Client: The target is sulfide:quinone oxidoreductase from Thalassospira, possibly just one domain of it. The site is mostly loops with adjoining helices, and the binder is an antibody Fv.

The target sequence is: MKRLSDDLTVSPQLPLEAIDEIAKAGYKTIICNRPDDEDPGQPSFAEISAKAEAAGIKAIFQPVVSGNVTDADADAFAANLADAAKPIFAYCRTGTRCTILWSLANAGALPVQDIIKSASDAGYDMSPLLPRIAARA

The starting design is: VH: QVQLVQSGAEVKKPGASVKVSCKAFGYTFLMALVHWVRQAPGQGLEWVGWIIFGSGNTNYAQKFQGRVTMTRDTSISTAYMELSRLRSDDTAVYYCARENQLREVLGIWGQGTMVTVSS VL: DIQMTQSPSSVSASVGDRVTIACRASESIGNFLNWYQQRPGKAPQLLIYAASNLESGVPSRFSGSGSGTDFTLTINSLQPEDFATYYCQQDYNSPLTFGGGTKLEIK

Co-folded model of the target and the binder:
């Protein structure tokens, strides 16, 4: 799991067992950016949601297809970031889609260099997105 | 530019284990996927699984569940694949390949490690 | 698992020829189809991603087409360095699966 901002942590796929640790760490919202059935043995969103809700964590399903993160997806993610109880834990397969969404959602709100650096410190290369981030600012 | 350099060829007896290394040179992003793909002599390519270098999360092809373990040491930029209970049909060249994060394609490959399993 | 079927398994051709290689997926994979070239004794190299996009540095004589279940790699005006084995690969779902390969030999 990798912190992108004070309010948002991104992560690879969560096992069901990790949800109790997420709750103990004080996260209030989980956002799933991963469609069901991408990999064998992947917990479904329904399974994650049931476990999260039992632990007092709100679960939001915003699936995004790998390799095609749209501006509409970024706008929906921005709305979720604004409205959800914080701190927020977002996941997909590797955390990359979540980081793309965060980068595009913060276009114009954060300097583009700060977006790229925060992503890089978390282990994600968002530098190829620079023109798209700038265009959305 | 990233380059992947793998450990040298191995000869093993049936029932043994082998551990292949894959060291990255150049700038790498910790949350990039490292895939392992094998190729038996004269045969096609077979996906073994992947590891997220920074987190250690793995995903294995069902055929290898219970026999493969993928690990990494981030301090030396090295990923590992260990295959246990070797049998003669595990004889293959084992490749590591790094995924491009945005496009999720296998763009950078190691040179391959020949593993020979013979009695 | 998604099965990838390539045809032909081998082809003999001369320098300057046009060659097409077919790849069929057992279920729709959209455009999540990649092509690799493997020269003898070497690691595979990515040629084409997302069915039709050339990887950086790949000559324009290579092209890819198709979507859904049927895909084609085309090599126009073969060069000596193109004699290799070609693999298609889907990345729509895990496990990642490869076609059986098409060996392109000099006639």
């Amino acid at each position: 799991m990798k912190r992108l901002s004070d309010d948002l942590t991104v992560s690879p796929q969560l096992p069901l067992e990790a949800i109790d640790e997420i709750a103990k760490a004080g996260y209030k919202t989980i956002i799933c950016n991963r469609p069901d059935d991408e990999d064998p043995g992947q917990p479904s969103f329904a399974e994650i949601s049931a476990k999260a809700e039992a632990a007092g964590i709100k679960a939001i399903f915003q699936p995004v297809v790998s390799g095609n993160v749209t501006d509409a997806d970024a706008d929906a993610f921005a709305a979720n970031l604004a409205d959800a109880a914080k701190p927020i834990f977002a996941y997909c397969r590797t955390g990359t889609r979540c980081t793309i969404l965060w980068s595009l959602a913060n276009a114009g709100a954060l300097p583009v260099q700060d977006i790229i650096k925060s992503a890089s410190d978390a282990g994600y290369d968002m530098s190829p997105l620079l023109p798209r981030i700038a265009a959305r600012a | 530019q990233v380059q992947l350099v793998q450990s040298g060829a191995e000869v093993k007896k049936p029932g043994a284990s082998v551990k292949v290394s894959c060291k990255a040179f150049g700038y790498t992003f910790l949350m990039a996927l490292v895939h392992w793909v094998r190729q038996a002599p004269g045969q096609g390519l077979e996906w073994v699984g992947w590891i997220i270098f920074g987190s250690g999360n793995t995903n294995y092809a069902q055929k290898f569940q219970g026999r493969v373990t993928m690990t990494r040491d981030t301090s030396i930029s090295t990923a590992y694949m260990e295959l246990s209970r070797l049998r003669s049909d595990d004889t293959a060249v084992y490749y590591c390949a790094r995924e491009n994060q945005l496009r999720e394609v296998l763009g950078i490959w190691g040179q391959g490690t020949m593993v020979t399993v013979s009695s | 698992d998604i099965q990838m079927t390539q045809s032909p398994s081998s082809v003999s051709a001369s320098v300057g020829d046009r060659v097409t290689i077919a790849c069929r997926a057992s279920e729709s994979i959209g455009n999540f189809l990649n092509w690799y070239q493997q020269r003898p004794g070497k690691a595979p190299q990515l040629l084409i991603y997302a069915a039709s996009n050339l990887e950086s540095g790949v000559p324009s004589r290579f092209s890819g087409s198709g979507s859904g279940t049927d895909f084609t790699l085309t090599i126009n005006s073969l060069q000596p360095e193109d004699f290799a084995t070609y693999y298609c690969q889907q990345d729509y779902n895990s496990p990642l699966t490869f076609g059986g390969g098409t060996k392109l030999e000099i006639k």

How do they meet?

Consultant: Every structure and binding effect here is a computational prediction, not a measurement. Binder residues carry HC or LC for heavy or light chain, numbered sequentially along each; unprefixed residues are the target's. HC F29 and HC M31 lie against the loop around G123, HC L102 meets a hydrophobic patch, and HC E99 and HC E104 form salt bridges with R93.

Client: The first candidate has HC M to V at position 31, HC L to A at position 102 and LC F to V at position 32. The methionine touches P12, G123 and Y124, the leucine I100, M126, P128 and L129, and the phenylalanine V65. What happens?

Consultant: Predicted affinity falls, so the start remains the working design. No reliable pose emerges. All three side chains shrink, which may cost hydrophobic contact, but their effects cannot be separated.

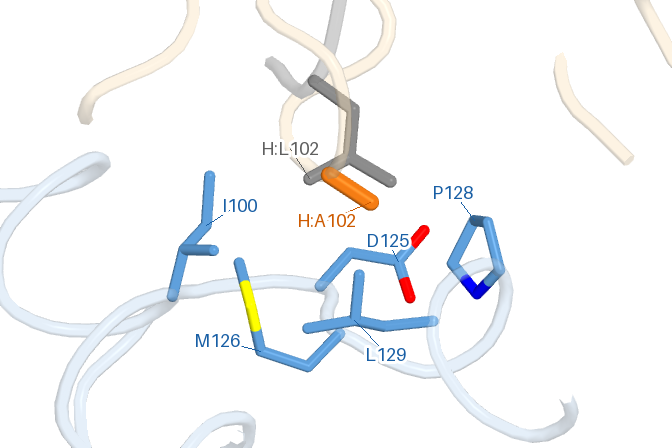
HC L to A at position 102, with the old side chain gray, the new one orange, and target residues including I100, M126 and L129 blue. Here and below, any dashes link polar atoms that lie close in one sampled model; a bond that most other predictions lack is treated as absent in the text.

Client: What about HC I to L at position 52, HC L to I at position 102 and LC N to R at position 93? HC I52 touches P12 and T94, HC L102 the hydrophobic patch, and LC N93 grazes D37 and E38.

Consultant: Predicted affinity rises sharply, and this becomes the working design. The new residues keep the same partners. HC Q101 trades a hydrogen bond to the G123 backbone for one to T96 and settles against Y124 and D125, while HC W50 leaves R93. Altered branching may improve the fit, and arginine may suit its acidic neighbors, but no single replacement can take the credit.

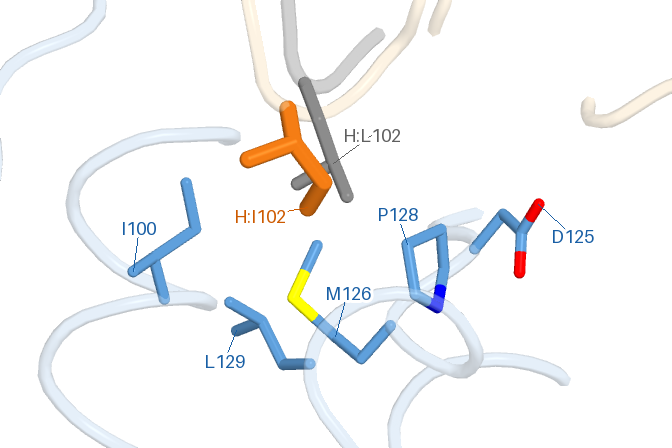
HC L to I at position 102, beside I100, M126, P128 and L129.

Client: Next is HC M to N at position 31. Besides touching P12, G123 and Y124, the methionine shares a backbone hydrogen bond with G123.

Consultant: The calculation strongly disfavors it and yields no dependable pose. Short, polar asparagine is probably a poor substitute against proline and tyrosine rings.

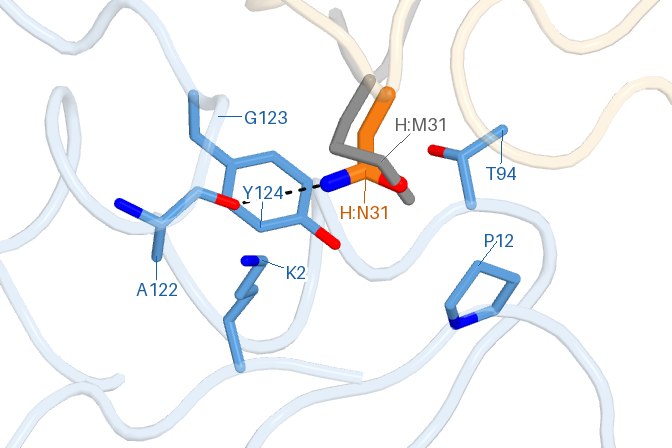
HC M to N at position 31, near P12, G123 and Y124.

Client: And HC Y to V at position 27, where the tyrosine only brushes S120?

Consultant: That is predicted to be deleterious. Valine makes no lasting contact. Farther away, HC Q101 reverts from T96 to the G123 backbone, and HC E104 loses its salt bridge with R93. The tyrosine may help indirectly by supporting loop shape.

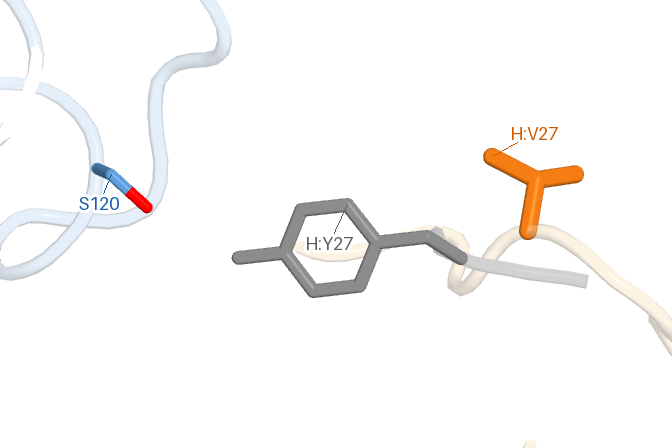
HC Y to V at position 27, with S120.

Client: HC Q101 hydrogen-bonds to T96 and the D125 backbone and rests against Y124. What does HC Q to F at position 101 do?

Consultant: Predicted affinity falls steeply, and the binder cannot be placed with confidence. A phenyl ring cannot make the amide's hydrogen bonds, which is a likely cause.

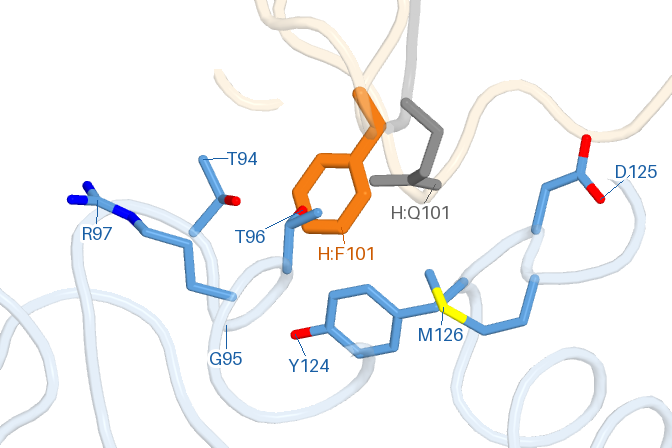
HC Q to F at position 101, laid onto the earlier design's pose near T96, Y124 and D125.

Client: How about LC F to L at position 32? The ring lies against V65 and S66.

Consultant: This is favored by the calculation and joins the working design. Leucine keeps only V65, while HC W50 returns to R93 and HC E104 gains contact with T96. A smaller hydrophobic group may let neighboring residues settle.

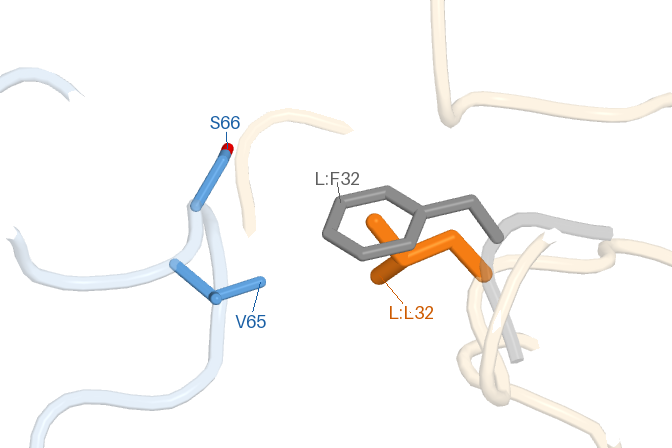
LC F to L at position 32, beside V65 and S66.

Client: Now take HC I to L at position 102, LC R to L at position 93 and LC S to P at position 94. The isoleucine covers the hydrophobic patch, the arginine grazes D37 and E38, and the serine hydrogen-bonds to D39 and, backbone to backbone, to E38.

Consultant: Together they are predicted to be strongly deleterious. HC L102 lacks the M126 contact, and LC L93 remains peripheral. LC P94 touches D39 and P40 but loses the hydrogen bonds, as expected without a hydroxyl or backbone NH. Lost bonding, packing and charge could all contribute.

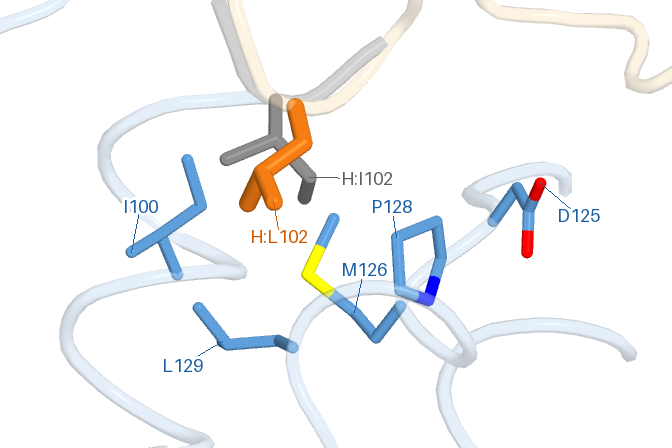
HC I to L at position 102, with I100, M126, P128 and L129.

Client: How does HC M to N at position 31 fare in this working design, with methionine still on P12, G123 and Y124?

Consultant: Predicted affinity falls a long way. Asparagine bonds to the A122 backbone and touches Y124, but gives up P12 and G123. The new bond apparently does not repay those losses.

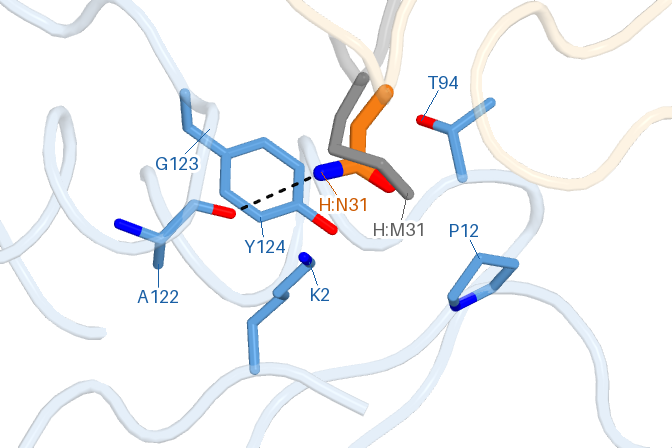
HC M to N at position 31, near P12, A122 and Y124.

Client: Consider HC I to F at position 102, HC R to S at position 103 and LC R to K at position 93. HC I102 sits on its patch, HC R103 skims G67, and LC R93 skims D37 and E38.

Consultant: The set is heavily disfavored by the calculation. Phenylalanine reaches the same patch, the other two stay marginal, HC E104 loses T96 and LC S94 gains P40. These contacts do not explain so large a change.

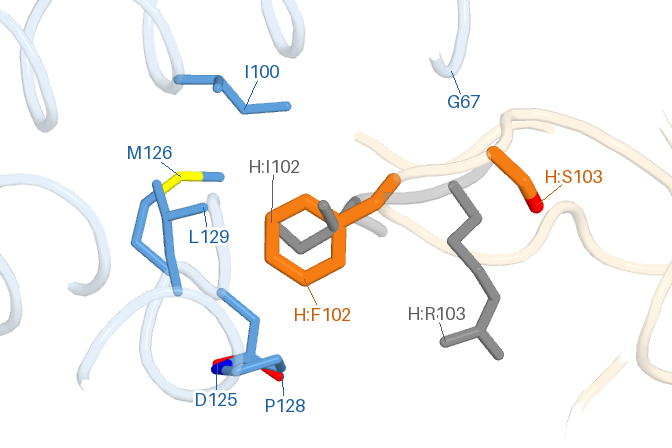
HC I to F at position 102 and R to S at position 103, with G67, I100 and M126.

Client: What of HC Y to F at position 27, F to I at position 29 and L to F at position 33? In order, the old residues brush S120, lie along G123 to D125, and touch T94.

Consultant: There is a large fall in predicted affinity, with no trustworthy pose. Losing the ring at HC 29 or crowding HC 33 might be responsible, though neither is isolated.

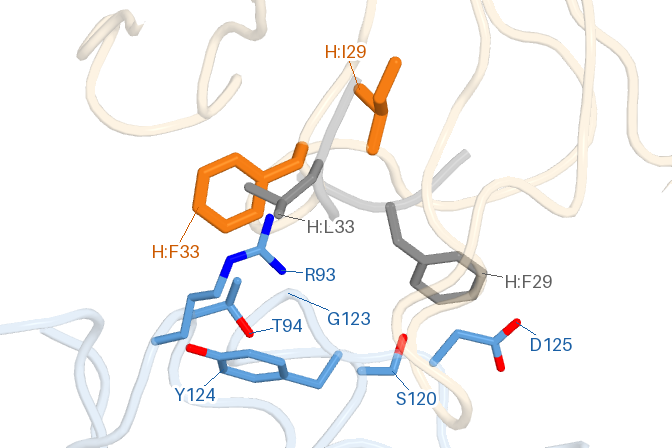
HC F to I at position 29 and L to F at position 33, near T94, G123 and Y124.

Client: And HC L to A at position 33, changing that leucine against T94?

Consultant: It is predicted to be beneficial and enters the working design. Alanine only grazes R93, but HC E104 gains a hydrogen bond to T94. Trimming the side chain plausibly makes room for that polar contact.

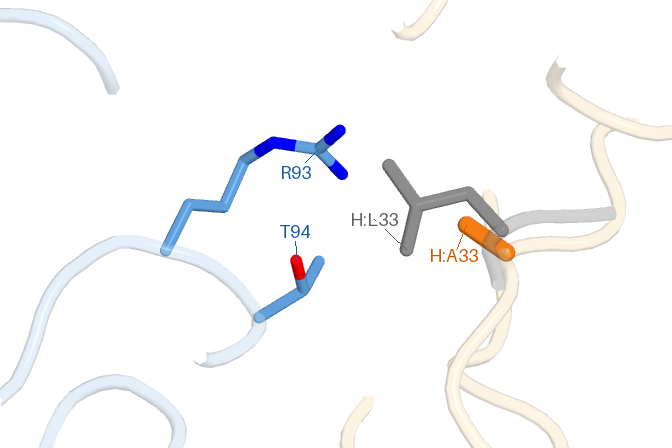
HC L to A at position 33, beside R93 and T94.

Client: Another candidate combines HC M to N at position 31, HC N to D at position 100 and LC L to F at position 32. The methionine now also touches K2, HC N100 has no stable partner, and LC L32 meets V65.

Consultant: The calculation disfavors this by a wide margin. HC N31 bonds to the A122 and G123 backbones but loses K2 and P12, HC D100 stays unengaged, and LC F32 adds S66. HC I102 loses L129, and HC E104 loses T96 and a salt bridge with R97. Earlier comparisons cast suspicion on HC N31 and LC F32; the aspartate's share is unknown.

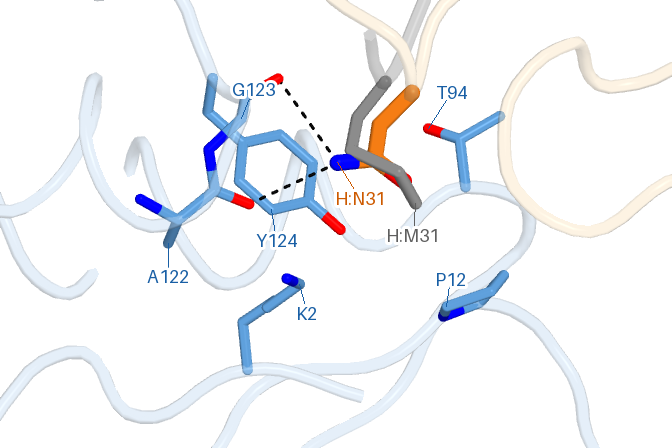
HC M to N at position 31, with K2, P12, A122 and G123.

Client: What follows from HC N to L at position 57, which lightly touches P12 and Q13?

Consultant: It is predicted to be neutral, so the working design stands. Leucine skims those residues and R93, probably burying too little surface to matter.

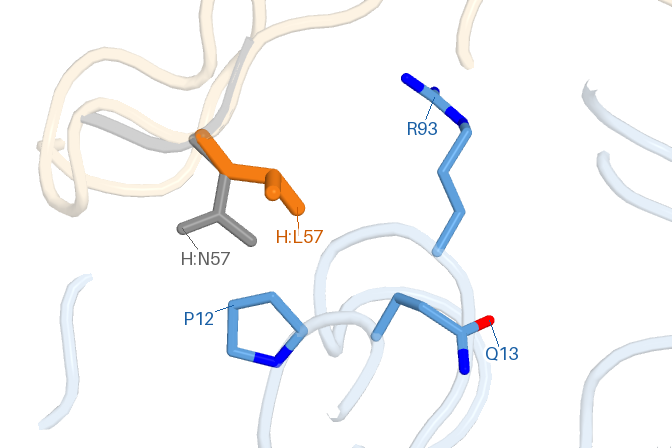
HC N to L at position 57, near P12, Q13 and R93.

Client: Suppose HC takes L to G at position 30, M to N at position 31 and S to N at position 55. The leucine grazes G123, the serine grazes P12, and the methionine spans K2, P12, G123 and Y124.

Consultant: Predicted affinity falls. HC G30 and HC N55 remain marginal, and HC N31 again exchanges K2 and P12 for bonding to the target backbone. HC F29 comes away from S120, G123 and Y124, perhaps because glycine loosens the loop, although the effects are entangled.

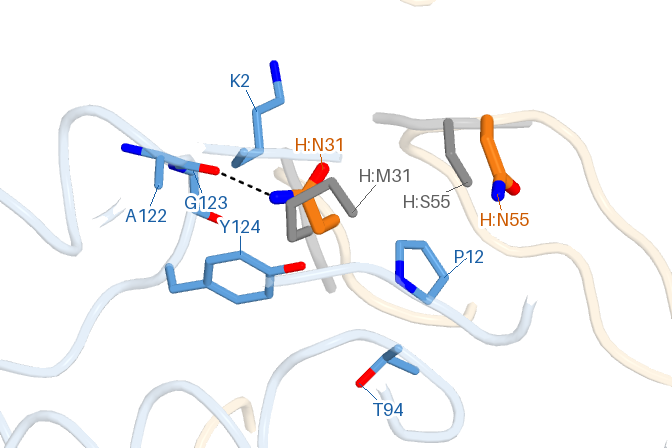
HC M to N at position 31 and S to N at position 55, near P12, G123 and Y124.

Client: What about just HC L to N at position 30, at the edge of G123?

Consultant: Predicted affinity is essentially unchanged, and the leucine stays. Asparagine makes the same glancing contact, suggesting that this side chain contributes little directly.

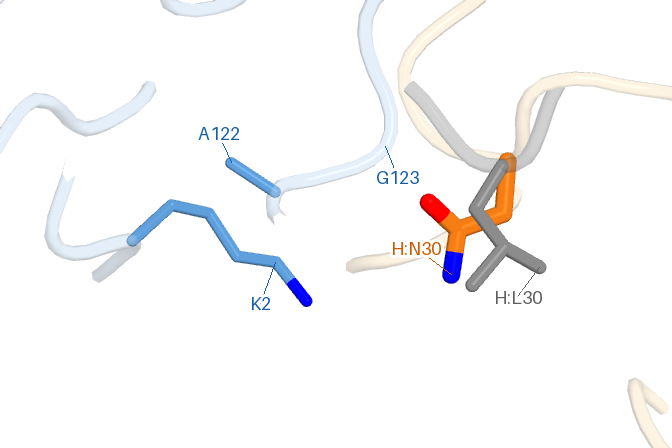
HC L to N at position 30, with K2, A122 and G123.

Client: And HC M to N at position 31 alone, now that the methionine reaches K2 as well as P12, G123 and Y124?

Consultant: It is disfavored by the calculation. Asparagine bonds to the A122 and G123 backbones and keeps Y124, but K2 and P12 are lost, and HC Q101 leaves Y124. Nonpolar reach seems to matter more here than added hydrogen bonding.

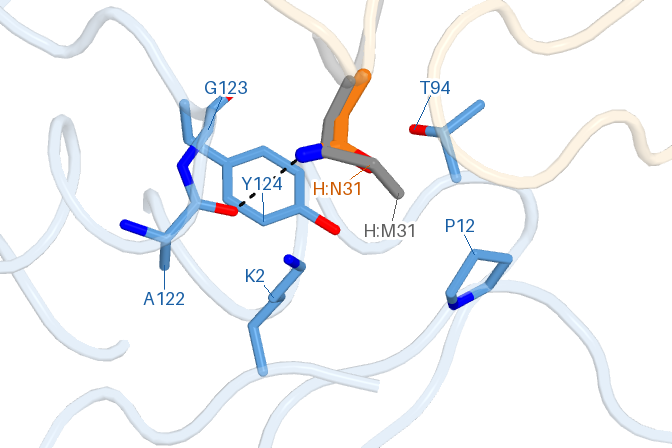
HC M to N at position 31, beside K2, P12 and Y124.

Client: How does HC Q to I at position 101 fare? The glutamine bonds to T96 and the D125 backbone and lies against Y124 and D125.

Consultant: It is predicted to be highly deleterious. Isoleucine merely touches D125, and HC M31 loses K2. Like phenylalanine, it lacks the amide that this polar spot appears to need.

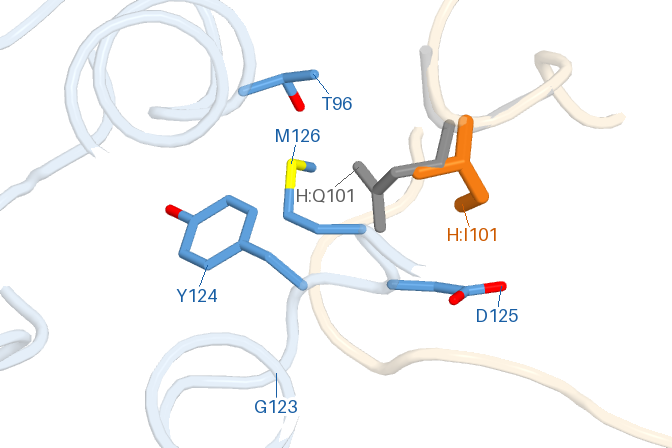
HC Q to I at position 101, near T96, Y124 and D125.

Client: Which design comes out best overall?

Consultant: The working design, whose predicted affinity is far above the start's. It carries HC L to A at position 33, I to L at position 52 and L to I at position 102, plus LC F to L at position 32 and N to R at position 93. Its interface is modelled with confidence.

Its sequence is: VH: QVQLVQSGAEVKKPGASVKVSCKAFGYTFLMAAVHWVRQAPGQGLEWVGWILFGSGNTNYAQKFQGRVTMTRDTSISTAYMELSRLRSDDTAVYYCARENQIREVLGIWGQGTMVTVSS VL: DIQMTQSPSSVSASVGDRVTIACRASESIGNLLNWYQQRPGKAPQLLIYAASNLESGVPSRFSGSGSGTDFTLTINSLQPEDFATYYCQQDYRSPLTFGGGTKLEIK

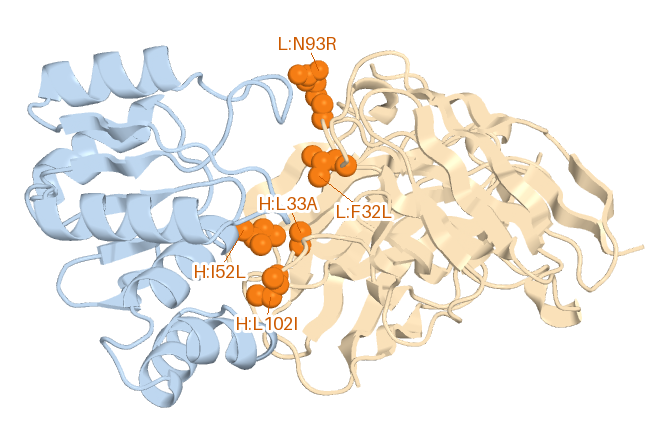
The whole final complex, with the target pale blue, the binder pale orange and side chains that differ from the start as orange spheres.

Client: So what does this target want from a binder?

Consultant: The predictions favor nonpolar packing around a polar center. The clearest preferences are long, nonpolar HC M31 against P12 and Y124, and the HC Q101 amide bonding to T96 and the D125 backbone. Smaller residues are favored at two positions: HC A33 near R93 and T94, and LC L32 on V65. Aliphatic HC I102 on the hydrophobic patch, HC L52 on P12 and T94, and positive LC R93 by D37 are supported only as a group.

The modelled interface also uses aromatic HC F29 along the G123 loop and HC W50 on R93, acidic HC E99 and HC E104 at the target's arginines, and hydrogen bonds from HC N59 and LC S94 to D39, though none of these is varied alone. HC 30 and HC 57 each tolerate the single replacement tried. The predictions argue against asparagine at HC 31, hydrophobic residues at HC 101 and valine at HC 27 and, less certainly, against proline at LC 94 and aromatic rings at HC 33 or HC 102.